Designing a minibinder against a PucR domain-containing protein

The target is a PucR C-terminal helix-turn-helix domain-containing protein from Bacillota, possibly just one domain of it. Its binding site is a largely hydrophobic surface where a helix lies beside several strands.

Target sequence: MKDLIEFFESQLGKKINLYKYNKNDILKENHQVVVWDNQKYVIELIEENNINNLKGNFYLIYQKNVNKTLLNEILTTLYEDVNIVNYKGNFILNTNNIDLINKDTPQIIETESYEKTYIINLGEIKSKDEFDIKLDLTKKLKKYIAIENSDRKYFDIFDLALYNMIELCGTDIIYKNLFDYNLIDKIDNLVLETGIAFIENGFNISKTSNNIYLHRNTLIYRLEKIKDILGMDIKNFNEACIYYIIVKNYLVNKTI

The starting binder has 63 residues in three helices: DEPITEEDKEIAGIFIVLLLRIAKQNGVEIDIEEVEKIAREELKKMKNISDIKKLLKGVIKAV

Backbone model:
Amino acid sequence: MKDLIEFFESQLGKKINLYKYNKNDILKENHQVVVWDNQKYVIELIEENNINNLKGNFYLIYQKNVNKTLLNEILTTLYEDVNIVNYKGNFILNTNNIDLINKDTPQIIETESYEKTYIINLGEIKSKDEFDIKLDLTKKLKKYIAIENSDRKYFDIFDLALYNMIELCGTDIIYKNLFDYNLIDKIDNLVLETGIAFIENGFNISKTSNNIYLHRNTLIYRLEKIKDILGMDIKNFNEACIYYIIVKNYLVNKTI
Amino acid sequence: DEPITEEDKEIAGIFIVLLLRIAKQNGVEIDIEEVEKIAREELKKMKNISDIKKLLKGVIKAV
């Protein structure tokens, strides 16, 4: 069913909403009514931009409360050489200029729109199928953005890979047999997050303590608590990698 | 290649009728009742999603 709708959408170059007619429905100009086997159906045809001939990188603009009209006005005012693509409800930029959309761009848009803004650099996209796959992969990254409330605003294909790997690996039967997940429940989320911050700050005590506004001795105490309870010394790379995957997955799924 | 459901056949029929309506609106001379009849018979014979996709492509090219 869904596969046929997506196939037909690809052939028409338009998004299709299909539903059974209800006598209370208000029909618009872009609606068609079709009768099949004595049942009325409403078909809404929605124009979507065609990506097949666009070159350069694609950037997903993510805002929790997006106003597409305002966002379009802001972007067309700020940037002359970008293509604006609306695809499956996503607001996307395309440009050949690899320096135009960068790590500072989310803050610029946020300042103009008064809405927290995140950008995901999807890289080059050569087909509709690749686009659909990459957009599906952004779902995990958006989930982690929403829960972590991070100050980080610019992401790329390496982040897509990392967060999807965290989701795939975090509940695997191998980890359940090698590690007692109940031990994580014994650790305060703030301590768990401290371990994540330490890894993300390059295993650097001073940098971590400054970034999370924590006294060095408290940071060291929390790392020792992680080691004492989980048996994981996250100053060691291999143990830190496993800690990062398992704890990132745990914190996200606990909130949800 | 997946087996088709009755719902898949229903959706394919809806899309064929939609294409015929659009073609008629654009001035293409089509006997909608005859083409719809043929489409219903062809859909009854189909067993896989790929067969339905071929039919839809053929209708799209014709209109």
């Amino acid at each position: 069913m869904k596969d046929l709708i997506e196939f037909f959408e690809s052939q028409l170059g338009k998004k299709i909403n299909l539903y059974k007619y209800n006598k209370n429905d208000i029909l618009k100009e872009n609606h068609q009514v079709v009768v099949w086997d004595n049942q009325k159906y409403v078909i809404e045809l929605i124009e979507e931009n065609n990506i097949n001939n666009l070159k350069g990188n694609f950037y997903l603009i993510y805002q929790k409360n997006v106003n597409k009209t305002l966002l379009n006005e802001i972007l067309t005012t700020l940037y002359e050489d970008v293509n604006i693509v609306n695809y499956k409800g996503n607001f996307i930029l395309n440009t050949n200029n690899i320096d135009l959309i960068n790590k500072d761009t989310p803050q610029i848009i946020e300042t103009e729109s008064y809405e927290k803004t995140y950008i995901i650099n999807l890289g080059e996209i050569k087909s509709k199928d690749e686009f659909d796959i990459k957009l599906d992969l952004t779902k995990k990254l958006k989930k982690y953005i929403a829960i972590e409330n991070s100050d980080r605003k610019y992401f790329d294909i390496f982040d897509l890979a990392l967060y999807n790997m965290i989701e795939l690996c975090g509940t695997d039967i191998i980890y359940k047999n090698l590690f007692d997940y109940n031990l994580i429940d014994k650790i305060d989320n703030l301590v768990l997050e401290t371990g994540i911050a330490f890894i993300e700050n390059g295993f650097n005590i001073s940098k971590t303590s400054n970034n999370i506004y924590l006294h060095r001795n408290t940071l060291i105490y929390r790392l020792e608590k992680i080691k004492d309870i989980l048996g994981m010394d996250i100053k060691n790379f291999n143990e830190a990698c496993i800690y990062y995957i398992i704890v990132k997955n745990y914190l996200v799924n606990k909130t949800i | 290649d997946e087996p088709i459901t009755e719902e898949d056949k229903e959706i394919a029929g809806i899309f064929i009728v939609l294409l015929l309506r659009i073609a008629k609106q654009n001035g293409v001379e089509i006997d909608i009742e005859e083409v719809e009849k043929i489409a219903r018979e062809e859909l009854k014979k189909m067993k896989n999603i790929s067969d339905i996709k071929k039919l839809l492509k053929g209708v799209i090219k014709a209109v």

The target's helix presents Asp3, Leu4, Phe7 and Phe8, and its strands present Gln32, Val34, Trp36, Tyr41 and Ile43. All structures and binding effects here are a prediction model's estimates, not measurements. Every mutation is in the binder, and each mutant is compared with the working design, the best one so far.

1. Could E10I+L43W boost the binder's predicted affinity? Result: No, it likely reduces binding. In the working design, binder Glu10 hydrogen-bonds to target Tyr41, and binder Leu43 rests against target Trp36. Isoleucine cannot make that bond, and tryptophan may crowd its neighbours, but the mutant cannot be placed reliably enough to check either idea.

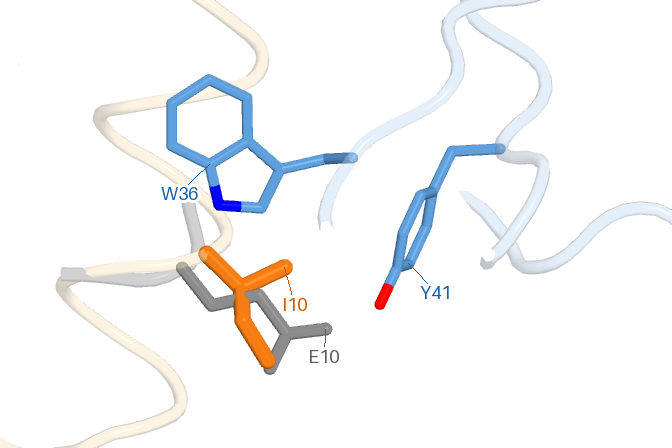
E10I near target Trp36 and Tyr41, with the old side chain gray, the new one orange and target residues blue. In every panel, a dashed line is a polar contact in that particular model; the text follows the consensus of the predictions, so the two can differ.

2. Is the D8Y+F15K+V17M+I60A mutant predicted to bind more strongly? Result: No, it appears to bind far more weakly. Binder Asp8 bonds to the backbone of target Met1, binder Phe15 and Ile60 meet target Phe8, and binder Val17 meets target Val34 and Trp36. The mutant has no dependable pose. Burying lysine's charge is a plausible cost, though the four mutations cannot be separated.

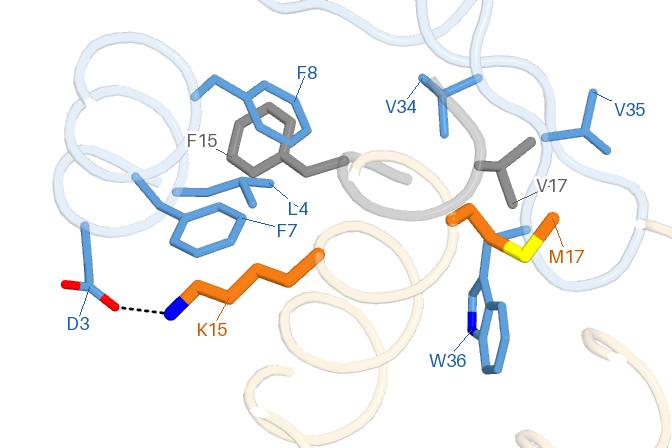
F15K and V17M, with target residues including Phe8, Val34 and Trp36.

3. Briefly, what does V17F+R21I do to predicted binding? Result: It impairs it. Binder Arg21 hydrogen-bonds to the backbone of target Val33, which an isoleucine side chain cannot do. Phenylalanine may also be too bulky against target Val34 and Trp36. Both are inferences, since the mutant's placement is uncertain.

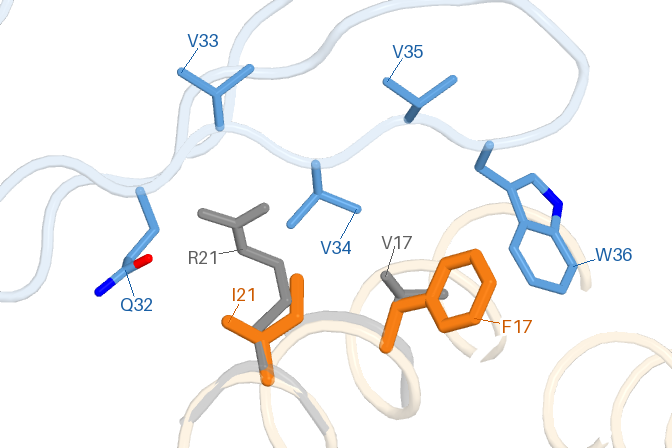
V17F+R21I laid onto the earlier design's pose, beside target Gln32 through Trp36.

4. True or false: L18H+E36K is predicted to bind less tightly than the working design. Result: True, it is expected to bind less tightly. Binder Leu18 sits among target Phe8, Gln32, Val34 and Ile43, while binder Glu36 lies against target Trp36. Polar histidine may suit that greasy pocket poorly, but no trustworthy pose emerges, and either mutation could be responsible.

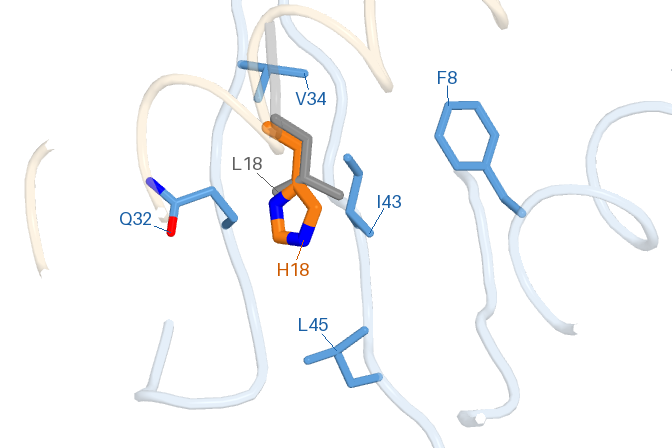
L18H among target Phe8, Gln32, Val34, Ile43 and Leu45.

5. Could L18Y boost predicted affinity? Result: Yes, it likely boosts binding. Tyrosine keeps leucine's target partners, Phe8, Gln32, Val34 and Ile43, and binder Ile22 gains contact with target Gln32. The larger ring probably fills the space between the target's helix and strands more fully. L18Y enters the working design.

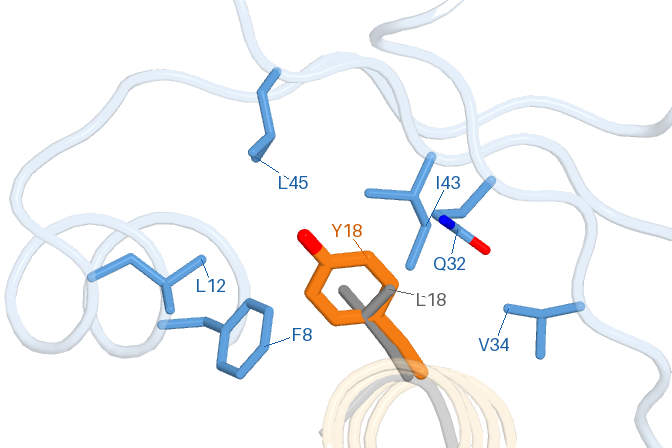
L18Y, with target residues including Phe8, Gln32, Val34 and Ile43.

6. After D8M+K53Y, does predicted binding go down? Result: Yes, it goes down. Binder Met8 gives up aspartate's bond to the backbone of target Met1 and only grazes the surface. Binder Tyr53 touches target Leu4 and Phe7 but forfeits lysine's salt bridge to target Asp3. Binder Tyr18 and Leu19 also leave target Phe8, and new packing elsewhere apparently fails to compensate.

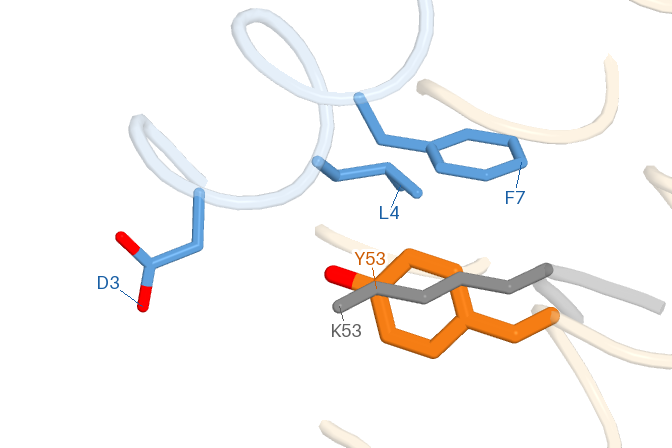
K53Y beside target Asp3, Leu4 and Phe7.

7. Is E10R+Y18A+R21Y+I60V predicted to bind more strongly? Result: No, it appears to bind more weakly. Binder Ala18 reaches only Ile43 in the target pocket, and binder Tyr21 loses the backbone bond to target Val33. Binder position 10 shifts from target Tyr41 to Trp36, while position 60 keeps its partners. The emptied pocket and missing bonds are plausible causes, though none is isolated.

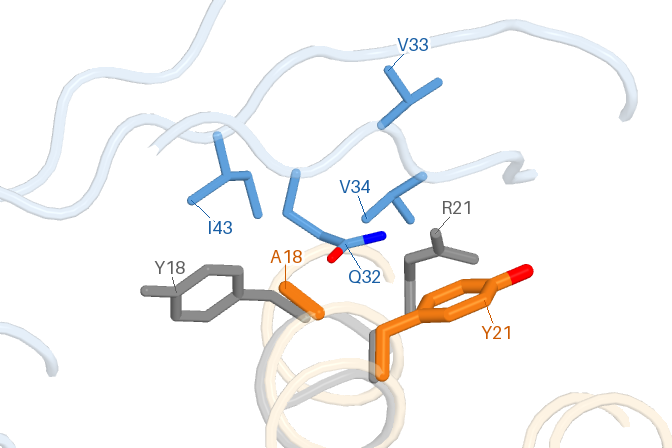
Y18A and R21Y near target Gln32, Val33, Val34 and Ile43, with the old binder laid onto the new pose.

8. In short, how does E10D+R21K+R40K+L56M affect predicted binding? Result: It has little effect. Binder Lys21 keeps the backbone bond to target Val33, and binder Lys40 keeps the salt bridge to target Asp37. Binder Asp10 bonds to target Trp36 instead of Tyr41, and binder Met56 meets target Phe8 instead of Phe7. Similar chemistry seems to do similar work, and the working design stays unchanged.

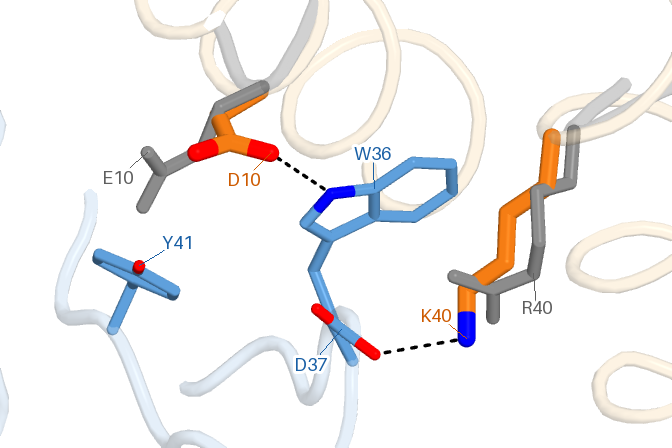
R40K and E10D beside target Trp36, Asp37 and Tyr41.

9. True or false: E7P+F15D is predicted to bind less tightly. Result: True, modelled binding is far weaker. Binder Glu7 normally touches target Met1, and binder Phe15 lies against target Ile5, Phe8 and Ile16. The mutant's arrangement is unresolved, but proline can disturb a helix, and aspartate is costly to strip of water among hydrophobic residues.

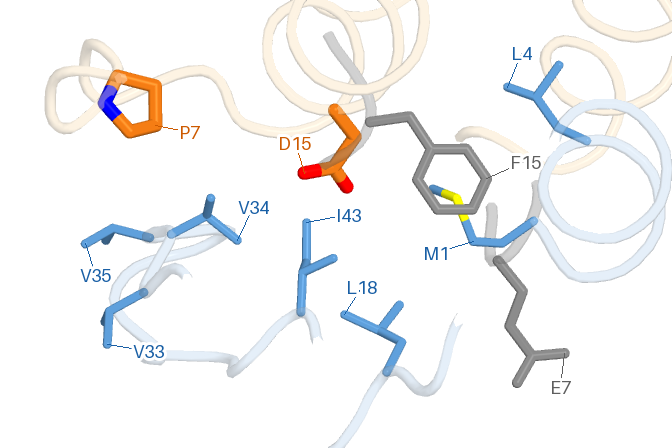
F15D and E7P, with target residues including Met1, Leu4, Leu18 and Ile43.

10. Does predicted binding fall after E10A+Y18M+E36F+K53H? Result: Yes, it falls sharply. The mutations remove the side chains that bond to target Tyr41 and Asp3, take the ring out of the pocket by target Val34, and add bulk near target Trp36. Without a credible pose, the loss cannot be assigned to any one of them.

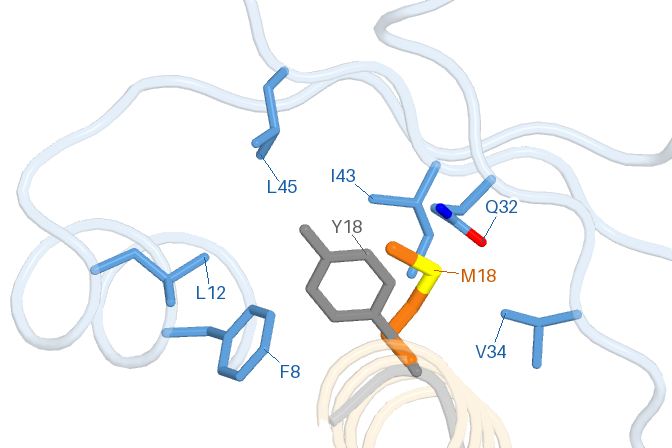
Y18M laid onto the earlier design's pose, near target Phe8, Gln32, Val34 and Ile43.

11. Could E36K+I49V raise predicted affinity? Result: No, it likely reduces binding greatly. Binder Glu36 leans on target Trp36, while binder Ile49 only brushes target Asp3 and Leu4. One mutation reverses a charge and the other trims a carbon. The mutant has no reliable placement, and these modest contacts do not explain so large a drop.

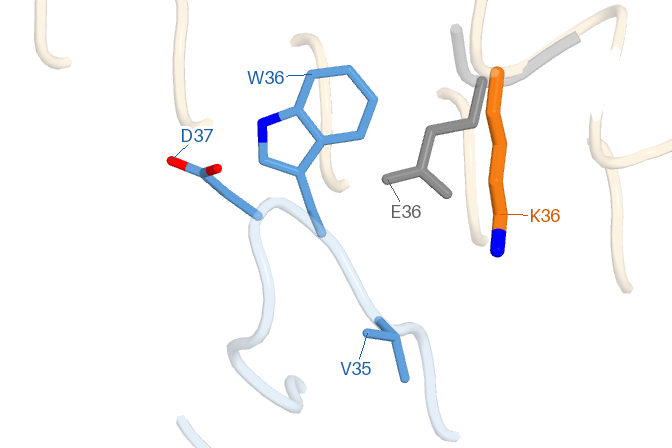
E36K laid onto the earlier design's pose, beside target Val35, Trp36 and Asp37.

12. Is E2R+F15L predicted to bind more strongly? Result: Yes, it appears to. Binder Glu2 has no lasting target contact, whereas Arg2 forms a salt bridge with target Asp3, which binder Lys53 releases. Binder Leu15 keeps target Phe8 but gives up Ile5 and Ile16. The new charge pairing may help while leucine preserves a hydrophobic contact, though neither is tested alone. Both mutations are carried forward.

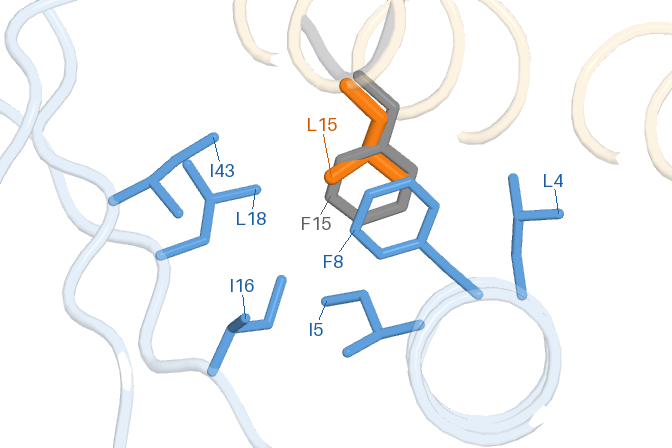
F15L, with target residues including Ile5, Phe8 and Ile16.

13. Briefly, what does I22M do to predicted binding? Result: It makes little difference. Methionine lies against target Gln32 just as isoleucine does, suggesting that either nonpolar side chain serves here. The working design keeps Ile22.

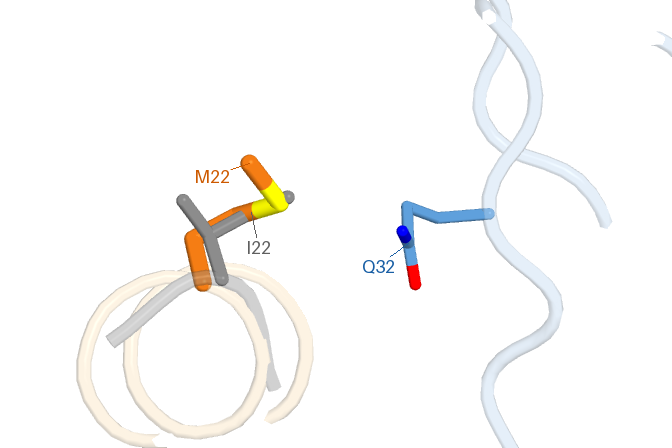
I22M beside target Gln32.

14. True or false: E10R+I60K is predicted to bind less tightly. Result: False, it is expected to bind more tightly. Binder Arg10 rests on target Tyr41, replacing glutamate's hydrogen bond. Binder Lys60 touches target Leu12, where isoleucine meets target Phe8 and Gln11. Both long side chains may pack with their stems while leaving their charges in water, but the contacts do not clearly explain the gain. Both join the working design.

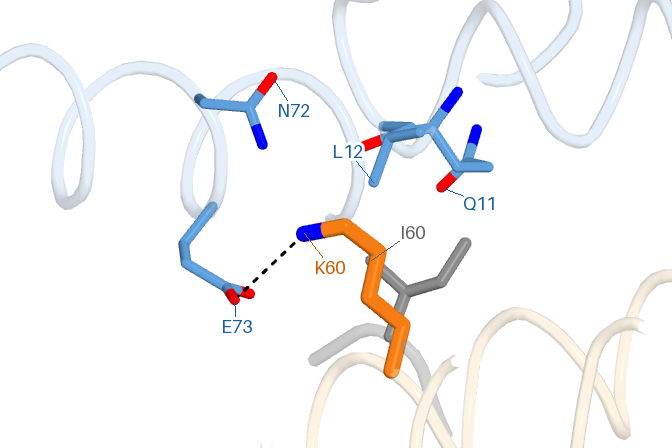
I60K with target Gln11, Leu12, Asn72 and Glu73, the old binder laid onto the new pose.

15. After E7K+E36M, does predicted binding go down? Result: Yes, it does. Binder Lys7 retains little of glutamate's contact with target Met1, while binder Met36 stays against target Trp36. The looser contact may matter, as may the removal of two negative charges, but the structure alone does not settle it.

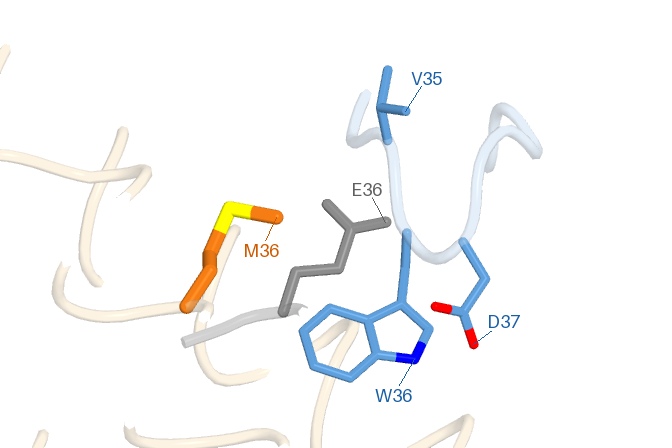
E36M beside target Val35, Trp36 and Asp37.

16. Could E36K alone boost predicted affinity? Result: No, binding likely stays level. Lysine keeps the contact with target Trp36 and adds a hydrogen bond to the backbone of target Val35, without evident benefit. This casts suspicion on L18H and I49V in mutants 4 and 11, although the working design has changed since then. Binder Glu36 stays.

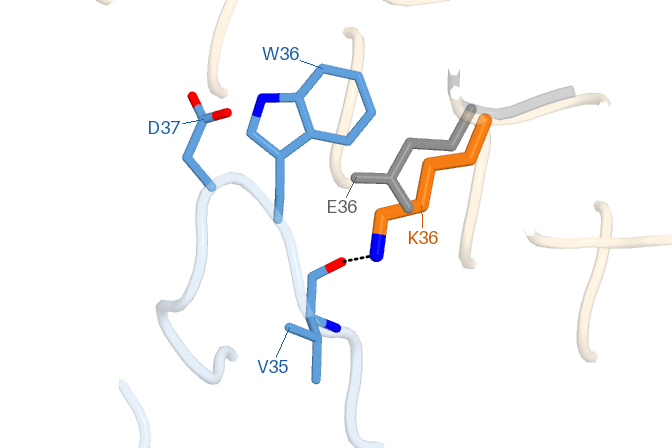
E36K beside target Val35, Trp36 and Asp37.

17. Is R21Q+I22M+V35E+K57R predicted to bind more strongly? Result: Yes, it appears to bind more strongly. Binder Gln21 keeps the backbone bond to target Val33 and adds one to target Gln32, as suits an amide that can both donate and accept. Binder Arg57 settles on target Phe7, which lysine only skims, and binder Tyr18 regains target Val34. Binder Met22 hardly reaches target Gln32, and binder position 35 still has no steady contact. The binder's Gln21 and Arg57 are plausible contributors, but neither is isolated. All four mutations are kept.

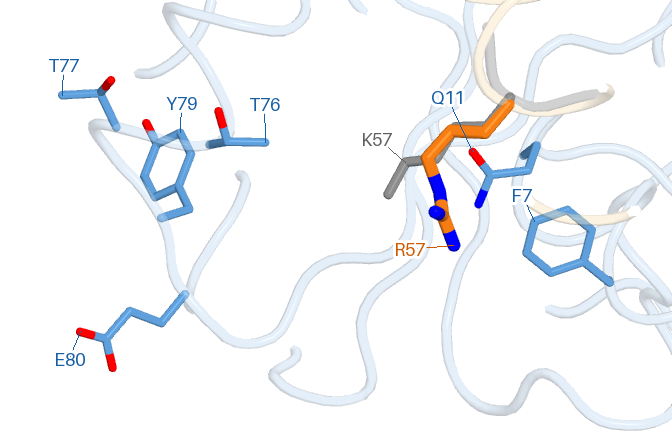
K57R, with target residues including Phe7 and Gln11.

Mutant 17 is the best design overall and is predicted to bind far better than the start. It carries E2R+E10R+F15L+L18Y+R21Q+I22M+V35E+K57R+I60K.

Final sequence: DRPITEEDKRIAGILIVYLLQMAKQNGVEIDIEEEEKIAREELKKMKNISDIKKLLRGVKKAV

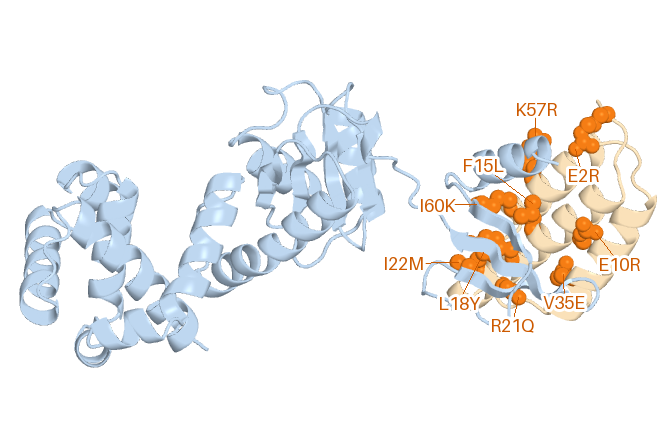
The final complex, with the target pale blue, the binder pale orange and side chains that differ from the start as orange spheres.

What does this target want from a binder? The predictions favor a hydrophobic face on the binder's first helix, where Ile11, Ile14, Leu15, Val17 and Leu19 together cover target Leu4, Phe8, Val34 and Trp36. Tyrosine at binder position 18 has the clearest support, because it improves predicted binding by itself. On the binder's third helix, Ile49, Ile52, Lys53, Leu56 and Arg57 cover target Leu4 and Phe7. On its second, Glu36, Arg40 and Leu43 lie against target Trp36.

Around this core, the predictions favor polar partners: arginine at binder position 2 for target Asp3, a positive charge at 40 for target Asp37, and a hydrogen-bond donor such as glutamine at 21 for the backbone of target Val33. Long basic side chains also fit at 10 and 60. They disfavor mutants with a charge at 15, alanine, histidine or methionine at 18, or isoleucine or tyrosine at 21, although each of these warnings comes from mutations made in combination.